# Reading an antibody interface, mutation by mutation

The target is a DUF91 domain-containing protein: MSPGKFNYEERHKYPHLIGEDTAVWTRFISKFPDKFDTVDYDVKVGSGSNTESIPDQSSKNYWALLTKKRIDVIAHKNSFVTIIEVKKRASLFTLGQILGYRFLYLREHPELHMVKTLIVCESISQDDRDVLSHHGIDFLIA

The starting binder is an antibody Fv: VH: QITLKESGPTLVKPTQTLTLTCTVSGFSLTKKSVNWIRQPPGKALEWLGVIFIKGGTYYNAAFMSRLTITKDNSKNQVVLTMNNMDPVDTATYYCARSNGSSSYRTFAYWGQGTLVTVSS VL: DIQMTQSPSSLSASVGDRVTITCKASQDIDDDLAWYQQKPGKAPKLLIYDATTLETGVPDRFSGSGYGTDFTFTISSLQPEDIATYFCQQNYDHPLTFGQGTKLEIK

In silico complex, binder last:
């Protein structure tokens, strides 16, 4: 597999991670410095919003780009790819995001038979942890 | 002051193995990836490969059968080894690294380069 | 491999002129494009990365634009020290590939 665009390392800023999510991701890297080798940030997937009502082709293309789904992090270790969502407080909304991202990502990468999923968060309720476990979605606290 | 400097032989005979050393200063090889790039006279630059901070490598498929990149973090050295040299491999060879704001795939710091001539 | 095609291959212009060089990728590379300046016998110098971001210390007469496949590099007012070969580089996917260059001459 091709390496990601960035080294897996602490940075002052990460593409599209802002606010408290930046702090969570930085603490995760500090806590697990050898977990991944390279990463991609802000990975766009899907088709974006329907642009049929937009008359100008240039505006259509720009709008579709802006409205695509955005995966926080794609991490690479050896031949494995992991889809990661970073949240201060993870919830069932986060589960919906990561399941949707996995589906869209695999659809756009037919060379991959599977990808791993991981939620990185500061906190998550016990009920939500139980639901993640039922769906086979891993999480790690940072 | 961040520097990279290539050293090694400037003349190599066909079929011989080229070994070039990139000596770095002003940064740690545990914190920055280093790339090797070459430029045949009057031609476009060609990316050869990268060695990552944890020692993994990724090579241009056109060269991967005869190319090895290694490093010694304590000596601040990255070593390029290219087997079975041919006159078409005559080029200026560079090592390079990124700045801190972009991907490792963008080259903000370059060595001065070393011209390697392959002829009998 | 992603091919990078530059236009023109050479260009002659006067001091003070606006200079434009284009680079076309064989596939969509988002904004993963850099521009370099190379003077004879010297290593390349990074001018622009991520299509539009000026490298630290680079004069603001240099600029870049584009997204997807078509990219433009501009010198707003050519200076004598800008005599060089300019080339683009995609960093979207491996192998990283470079344009063949545009040789810029004064007069």

The site centers on the target's N-terminal stretch, Ser2 to Asn7, which runs from a loop into a strand. Nearby lie Glu9 and Arg11, a patch from Pro33 to Thr38, and Leu65 on a helix. Binder residues are marked VH or VL, and numbering is sequential along each chain.

Every structure and outcome here is a computed prediction, with nothing measured in a lab. Each candidate is made from, and compared with, the best design so far, called the working design.

## VL Asp32 to Arg

Is the binder worse or better after VL Asp32 to Arg? It is predicted to bind far worse. This CDR-L1 aspartate forms a salt bridge with target Lys5, and with arginine no reliable binding pose emerges. Putting a positive charge beside the lysine probably turns attraction into repulsion, so aspartate stays.

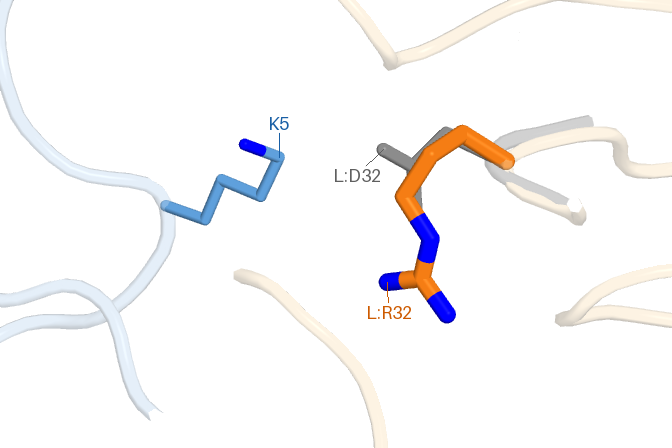
VL Asp32 to Arg beside target Lys5, with the old side chain gray, the new one orange and the target's residues blue. The close-ups each come from a single predicted structure, whose polar contacts are dashed; the discussion ignores those that don't recur across predictions.

## VL Asp30 to Ala

What's the likely effect of VL Asp30 to Ala? Likely no real change in predicted binding. Neither residue keeps a steady contact with the target, so two aspartates in the same loop can matter very differently. The working design is unchanged.

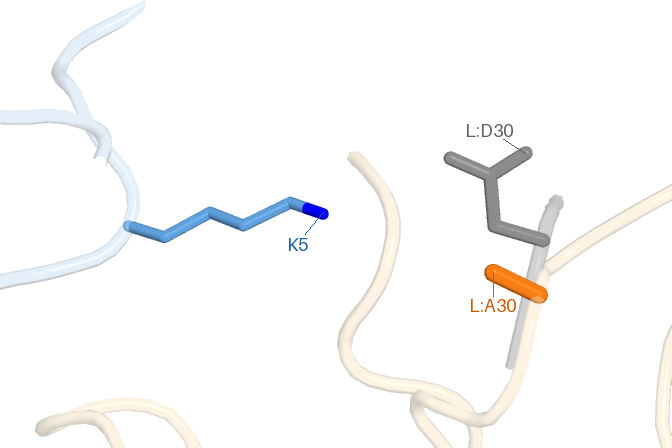
VL Asp30 to Ala, shown with target Lys5.

## VL His94 to Tyr

Following VL His94 to Tyr, how does the candidate compare? It is expected to bind worse. The CDR-L3 histidine hydrogen-bonds to target Ser2 and rests against Pro3, whereas the tyrosine candidate cannot be placed with confidence. The larger ring may be unable to supply both contacts. We keep histidine.

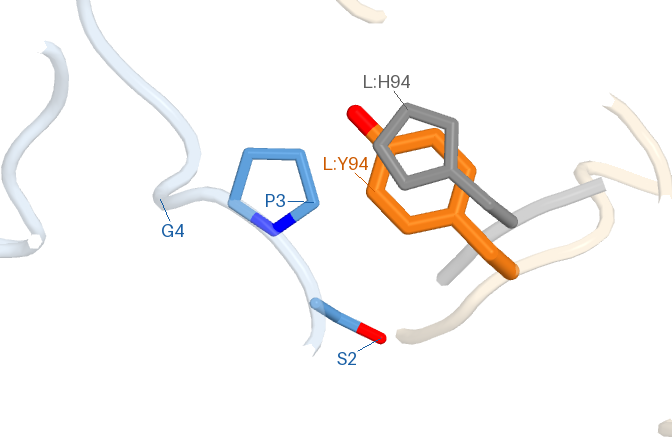
VL His94 to Tyr, with target Ser2, Pro3 and Gly4.

## VL Asp30 to Tyr

What does VL Asp30 to Tyr do to the interaction? Nothing notable; the modelled interaction holds. Tyrosine reaches target Leu65, where aspartate had no steady partner, but an added contact need not bring a gain. The mutation is set aside.

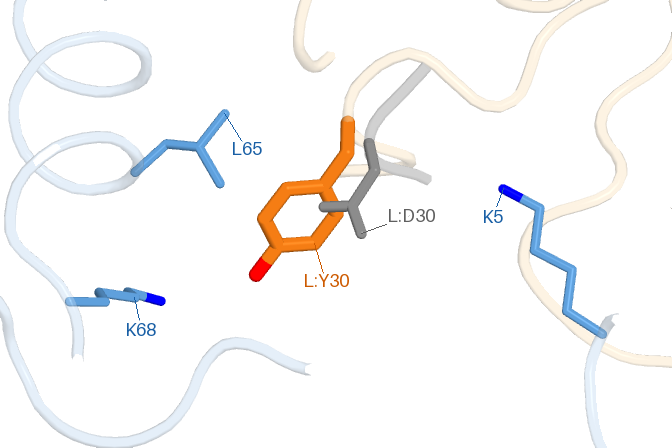
VL Asp30 to Tyr, with target Lys5, Leu65 and Lys68.

## VH Ser101 to Phe and VL Asp93 to Asn

How does a candidate with VH Ser101 to Phe and VL Asp93 to Asn fare? It fares better in the prediction. In CDR-H3, serine only grazes target Arg11, while phenylalanine hydrogen-bonds to it through its own backbone. In CDR-L3, the aspartate's hydrogen bond to target Ser2 fades to a light touch with asparagine.

The ring may favor a useful loop shape, or removing a charge may help, but we cannot separate the two. Both mutations enter the working design.

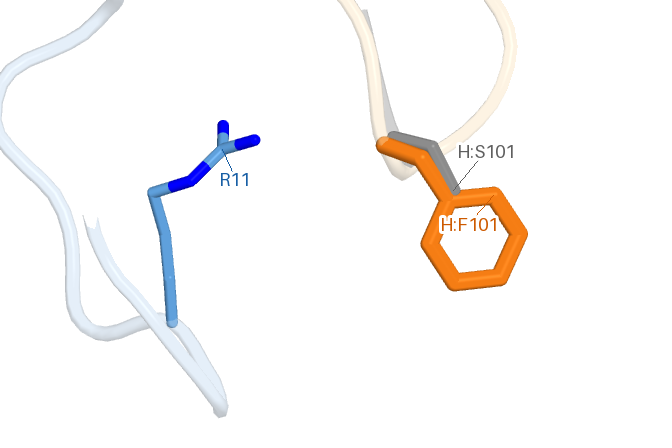
VH Ser101 to Phe beside target Arg11.

## VH Gly56 to Leu

Is the binder worse or better after VH Gly56 to Leu? Neither; it is predicted to bind about the same. Glycine has no steady contact, and leucine extends from CDR-H2 to target Asp37. Meanwhile, VH Lys54 loses its hydrogen bonds to the backbone of target Pro33 and Phe36. Gain and loss may cancel, and the working design is unchanged.

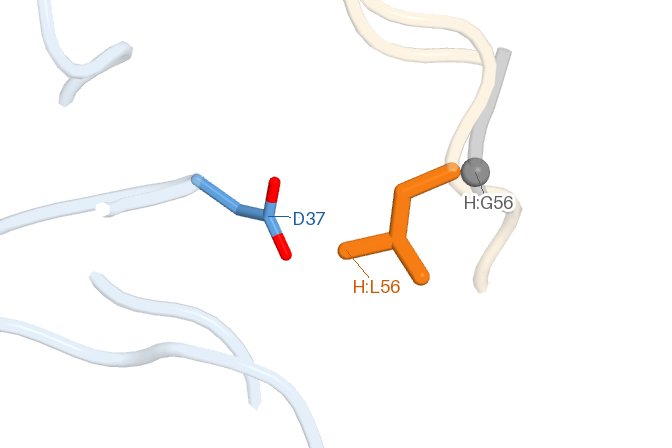
VH Gly56 to Leu beside target Asp37.

## VH Lys54 to Leu

What should we expect from VH Lys54 to Leu? A large loss in predicted binding. The CDR-H2 lysine forms a salt bridge with target Asp34 and hydrogen-bonds to the backbone of Pro33 and Phe36. Leucine's side chain can do neither, which probably explains why no dependable pose is found. Lysine stays.

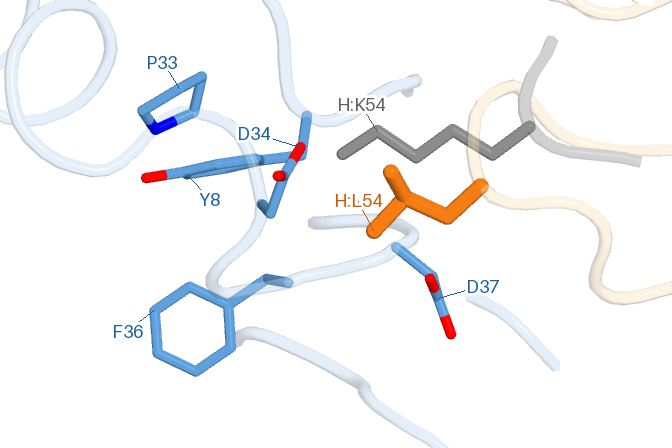
VH Lys54 to Leu, with target Tyr8, Pro33, Asp34, Phe36 and Asp37.

## VH Ser33 to Gly and VH Phe101 to Val

With VH Ser33 to Gly and VH Phe101 to Val, how does binding compare? It is computed to be far worse. Beforehand, the CDR-H1 serine hydrogen-bonds to target Asn7, and the phenylalanine's backbone to target Arg11; afterward, the pose is uncertain. Glycine removes a hydroxyl, and branched valine may reshape CDR-H3. Either could be responsible, and both are dropped.

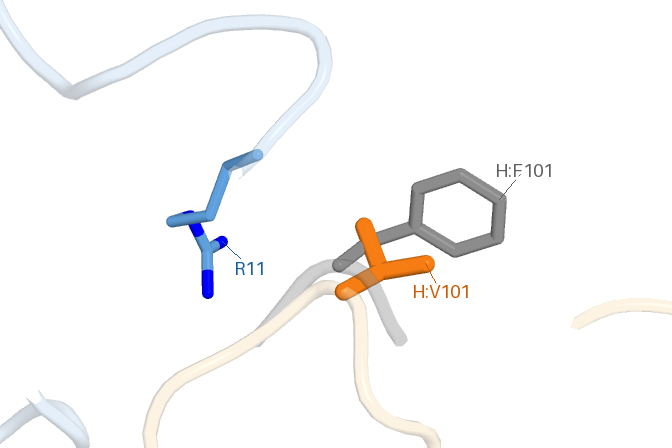
VH Phe101 to Val beside target Arg11.

## VH Ile53 to Met

What happens to the interaction with VH Ile53 to Met? It is predicted to hold much as before. Both side chains lie against target Asn7, suggesting that one aliphatic group can stand in for another at this CDR-H2 position. We continue with isoleucine.

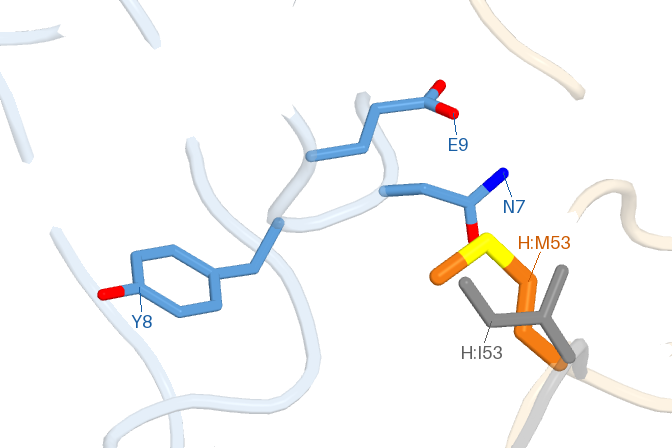
VH Ile53 to Met, with target Asn7, Tyr8 and Glu9.

## VH Phe52 to Leu

How does the VH Phe52 to Leu candidate fare? Its predicted binding is better. The CDR-H2 phenylalanine presses against target Pro3 and Thr38, while leucine only brushes Asn7 and Thr38.

Now look at the neighbors. VH Ile53 gains packing with target Glu9, while target Lys5 gains a backbone-to-backbone hydrogen bond with VH Tyr104 and packing with VL Asp32. In exchange, VH Tyr58 leaves target Ser2, and VH Arg105 loses its bond to the backbone of target Gly4. The smaller residue may let the surrounding loops settle more favorably. Leucine is carried forward.

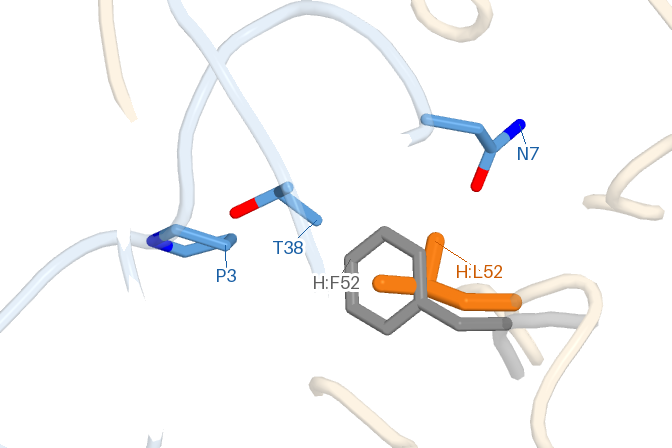
VH Phe52 to Leu, with target Pro3, Asn7 and Thr38.

## VH Ser33 to Glu and VH Tyr104 to Gly

Do VH Ser33 to Glu and VH Tyr104 to Gly make a worse binder or a better one? A worse one, by prediction. Glutamate keeps a hydrogen bond to target Asn7. In CDR-H3, glycine keeps the backbone pairing with target Lys5 but loses tyrosine's bond to the Gly4 backbone and its packing against Lys5 and Phe6.

Elsewhere, VH Ile53 leaves target Glu9, and target Lys5 loses its hydrogen bond from VH Ser103 and its packing with VL Asp32. New contacts, VH Leu52 against target Pro3 and a VH Lys54 salt bridge to target Asp37, apparently do not compensate. Losing tyrosine is a plausible cause, though glutamate may contribute. Neither mutation is kept.

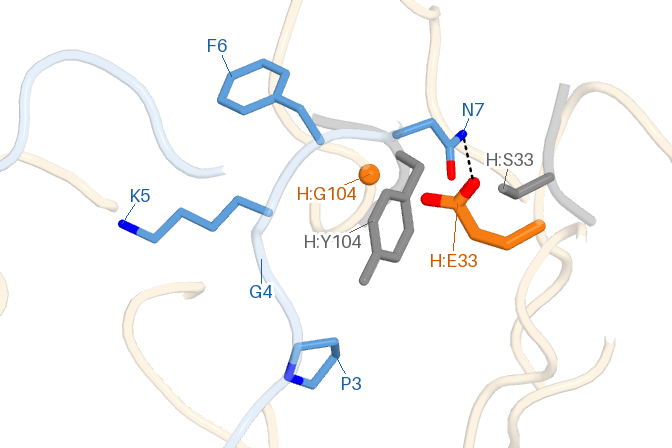
VH Tyr104 to Gly and VH Ser33 to Glu, with target Pro3 through Asn7.

## VH Thr30 to Ser

What's the likely effect of VH Thr30 to Ser? No real change in binding is expected. Neither CDR-H1 residue holds a contact with the target. VL Asn93 picks up a hydrogen bond to target Ser2 without evident benefit, and threonine remains.

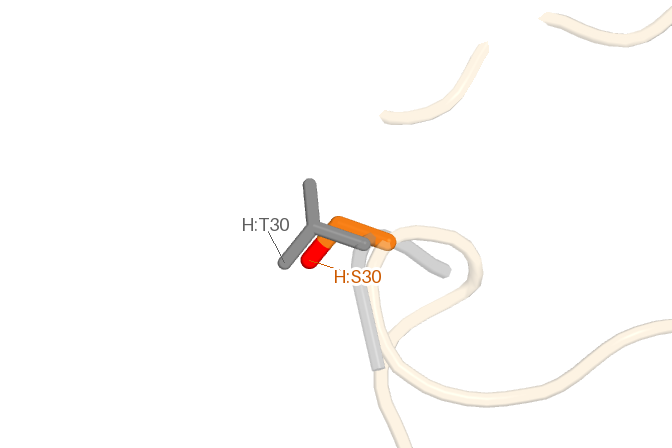
VH Thr30 to Ser, with no target residue near enough to draw.

## VH Tyr104 to Phe

After VH Tyr104 to Phe, how does the candidate compare with the working design? It is predicted to bind far worse. Phenylalanine retains the backbone pairing with target Lys5 and packs more widely, adding Gly4, Asn7 and Thr38 to Lys5 and Phe6. Yet the hydrogen bond to the Gly4 backbone disappears, as do the VH Ser103 bond to target Lys5 and the VH Ile53 contact with target Glu9.

Only a hydroxyl has been removed, so it probably anchors the loop in a way that extra packing cannot replace. Tyrosine stays.

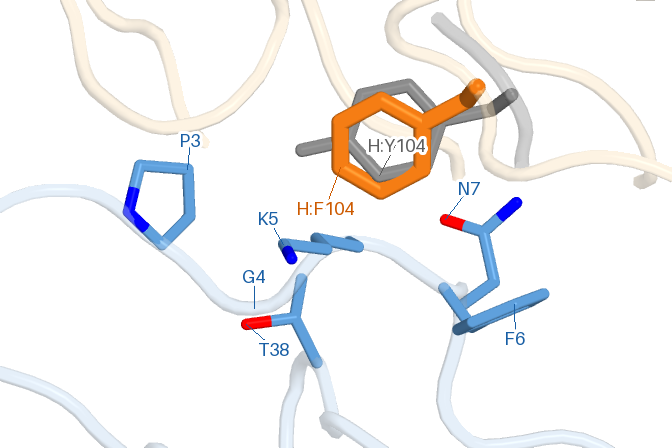
VH Tyr104 to Phe, with target Pro3 through Asn7 and Thr38.

## VH Gly56 to Leu, alongside VH Leu52

What does VH Gly56 to Leu do now that VH Leu52 is present? It tightens the modelled interaction. Leucine again meets target Asp37, which glycine does not. This time VH Lys54 gives up its bond to the backbone of target Phe36 but keeps the one to Pro33. That smaller sacrifice may explain why the same mutation pays in this background. It joins the working design.

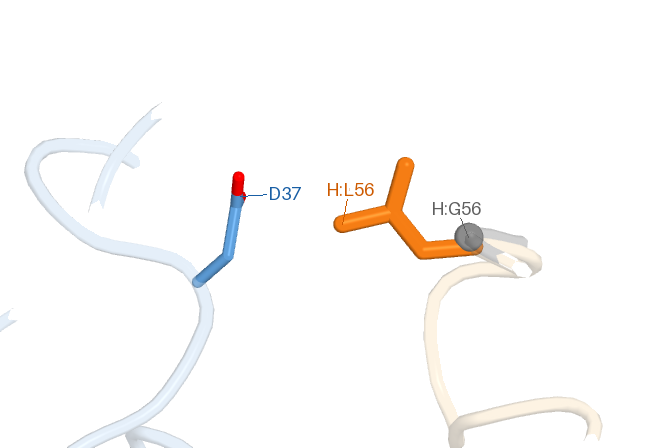
VH Gly56 to Leu, shown with target Asp37.

## VH Tyr58 to Ile

How does VH Tyr58 to Ile fare against the target? Far worse, in the prediction. Both residues contact target Pro3, but with isoleucine, VH Leu56 leaves target Asp37 and the VL His94 backbone loses its hydrogen bond to target Ser2. The broad CDR-H2 ring may support its neighbors on both chains, and we retain it.

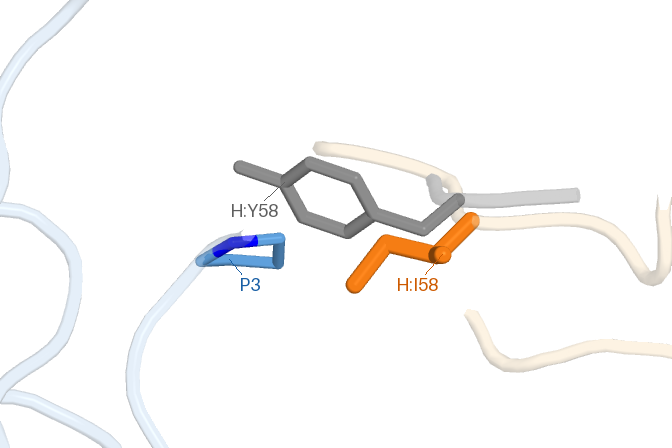
VH Tyr58 to Ile beside target Pro3.

## VH Phe101 to Tyr and VL Asn91 to Gly

Is binding worse or better with VH Phe101 to Tyr and VL Asn91 to Gly? It is computed to be about the same. Either ring only skims target Phe6 and Arg11, and either CDR-L3 residue scarcely meets target Lys5. VH Ser103 loses its bond to the target Lys5 backbone, suggesting that this bond alone is not decisive. Neither mutation is adopted.

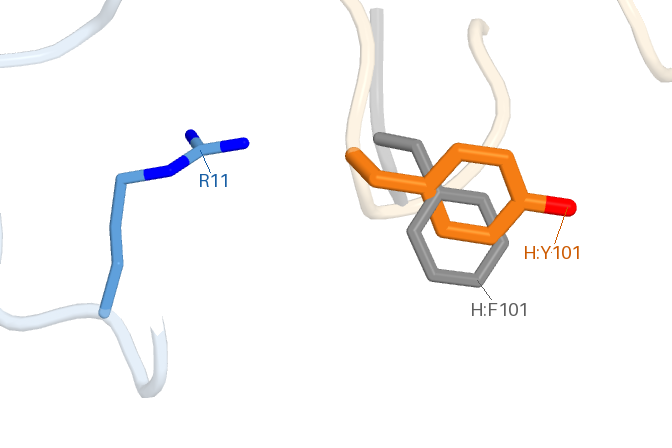
VH Phe101 to Tyr beside target Arg11.

## VH Ile53 to His

What is likely to follow from VH Ile53 to His? A loss in predicted binding. Isoleucine lies against both target Asn7 and Glu9. Histidine keeps the Asn7 packing and adds a hydrogen bond there, but loses Glu9. A flat, polar ring may fit this surface less well than an aliphatic chain, so isoleucine stays.

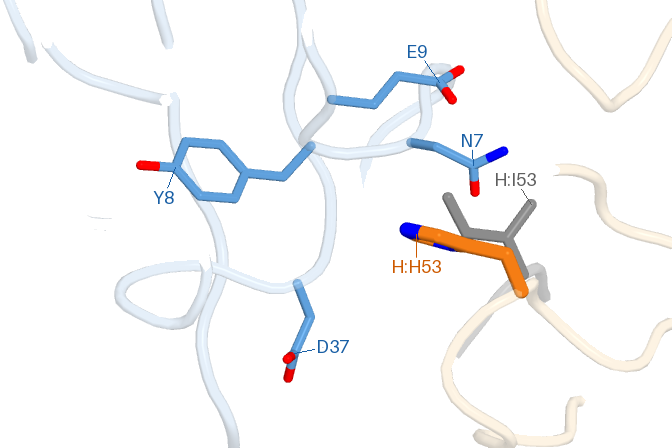
VH Ile53 to His, with target Asn7, Tyr8, Glu9 and Asp37.

## The resulting design and what the target wants

The best design overall combines VH Phe52 to Leu, VH Gly56 to Leu, VH Ser101 to Phe and VL Asp93 to Asn. It is predicted to bind far better than the start, with a confidently modelled interface.

Its sequence is: VH: QITLKESGPTLVKPTQTLTLTCTVSGFSLTKKSVNWIRQPPGKALEWLGVILIKGLTYYNAAFMSRLTITKDNSKNQVVLTMNNMDPVDTATYYCARSNGFSSYRTFAYWGQGTLVTVSS VL: DIQMTQSPSSLSASVGDRVTITCKASQDIDDDLAWYQQKPGKAPKLLIYDATTLETGVPDRFSGSGYGTDFTFTISSLQPEDIATYFCQQNYNHPLTFGQGTKLEIK

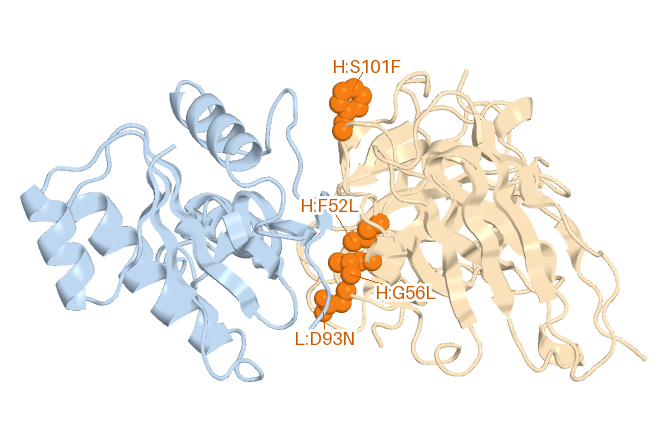
The final complex, with the target pale blue, the binder pale orange and side chains that differ from the start as orange spheres.

Along the target's N-terminal stretch, the predictions favor well-placed polar groups backed by packing. These include tyrosine at VH 104 for the Gly4 backbone, aspartate at VL 32 for Lys5, and histidine at VL 94 for Ser2 and Pro3, with VH Tyr58 also against Pro3. VH Ser33 bonds to target Asn7 and VH Arg105 to the target Pro3 backbone, although neither is tested alone.

In CDR-H2, they favor lysine at VH 54 for target Pro33 and Asp34, an aliphatic residue at VH 53, and leucine at VH 52. With that leucine present, another at VH 56 helps. VH Phe101 and VL Asn93 are supported only as a pair, while position 30 on each chain tolerates the changes tried.

The predictions argue against a positive charge facing target Lys5, a nonpolar replacement for VH Lys54, or removing the hydroxyl of VH Tyr104 or the ring of VH Tyr58. They favor new contacts only where these anchors survive.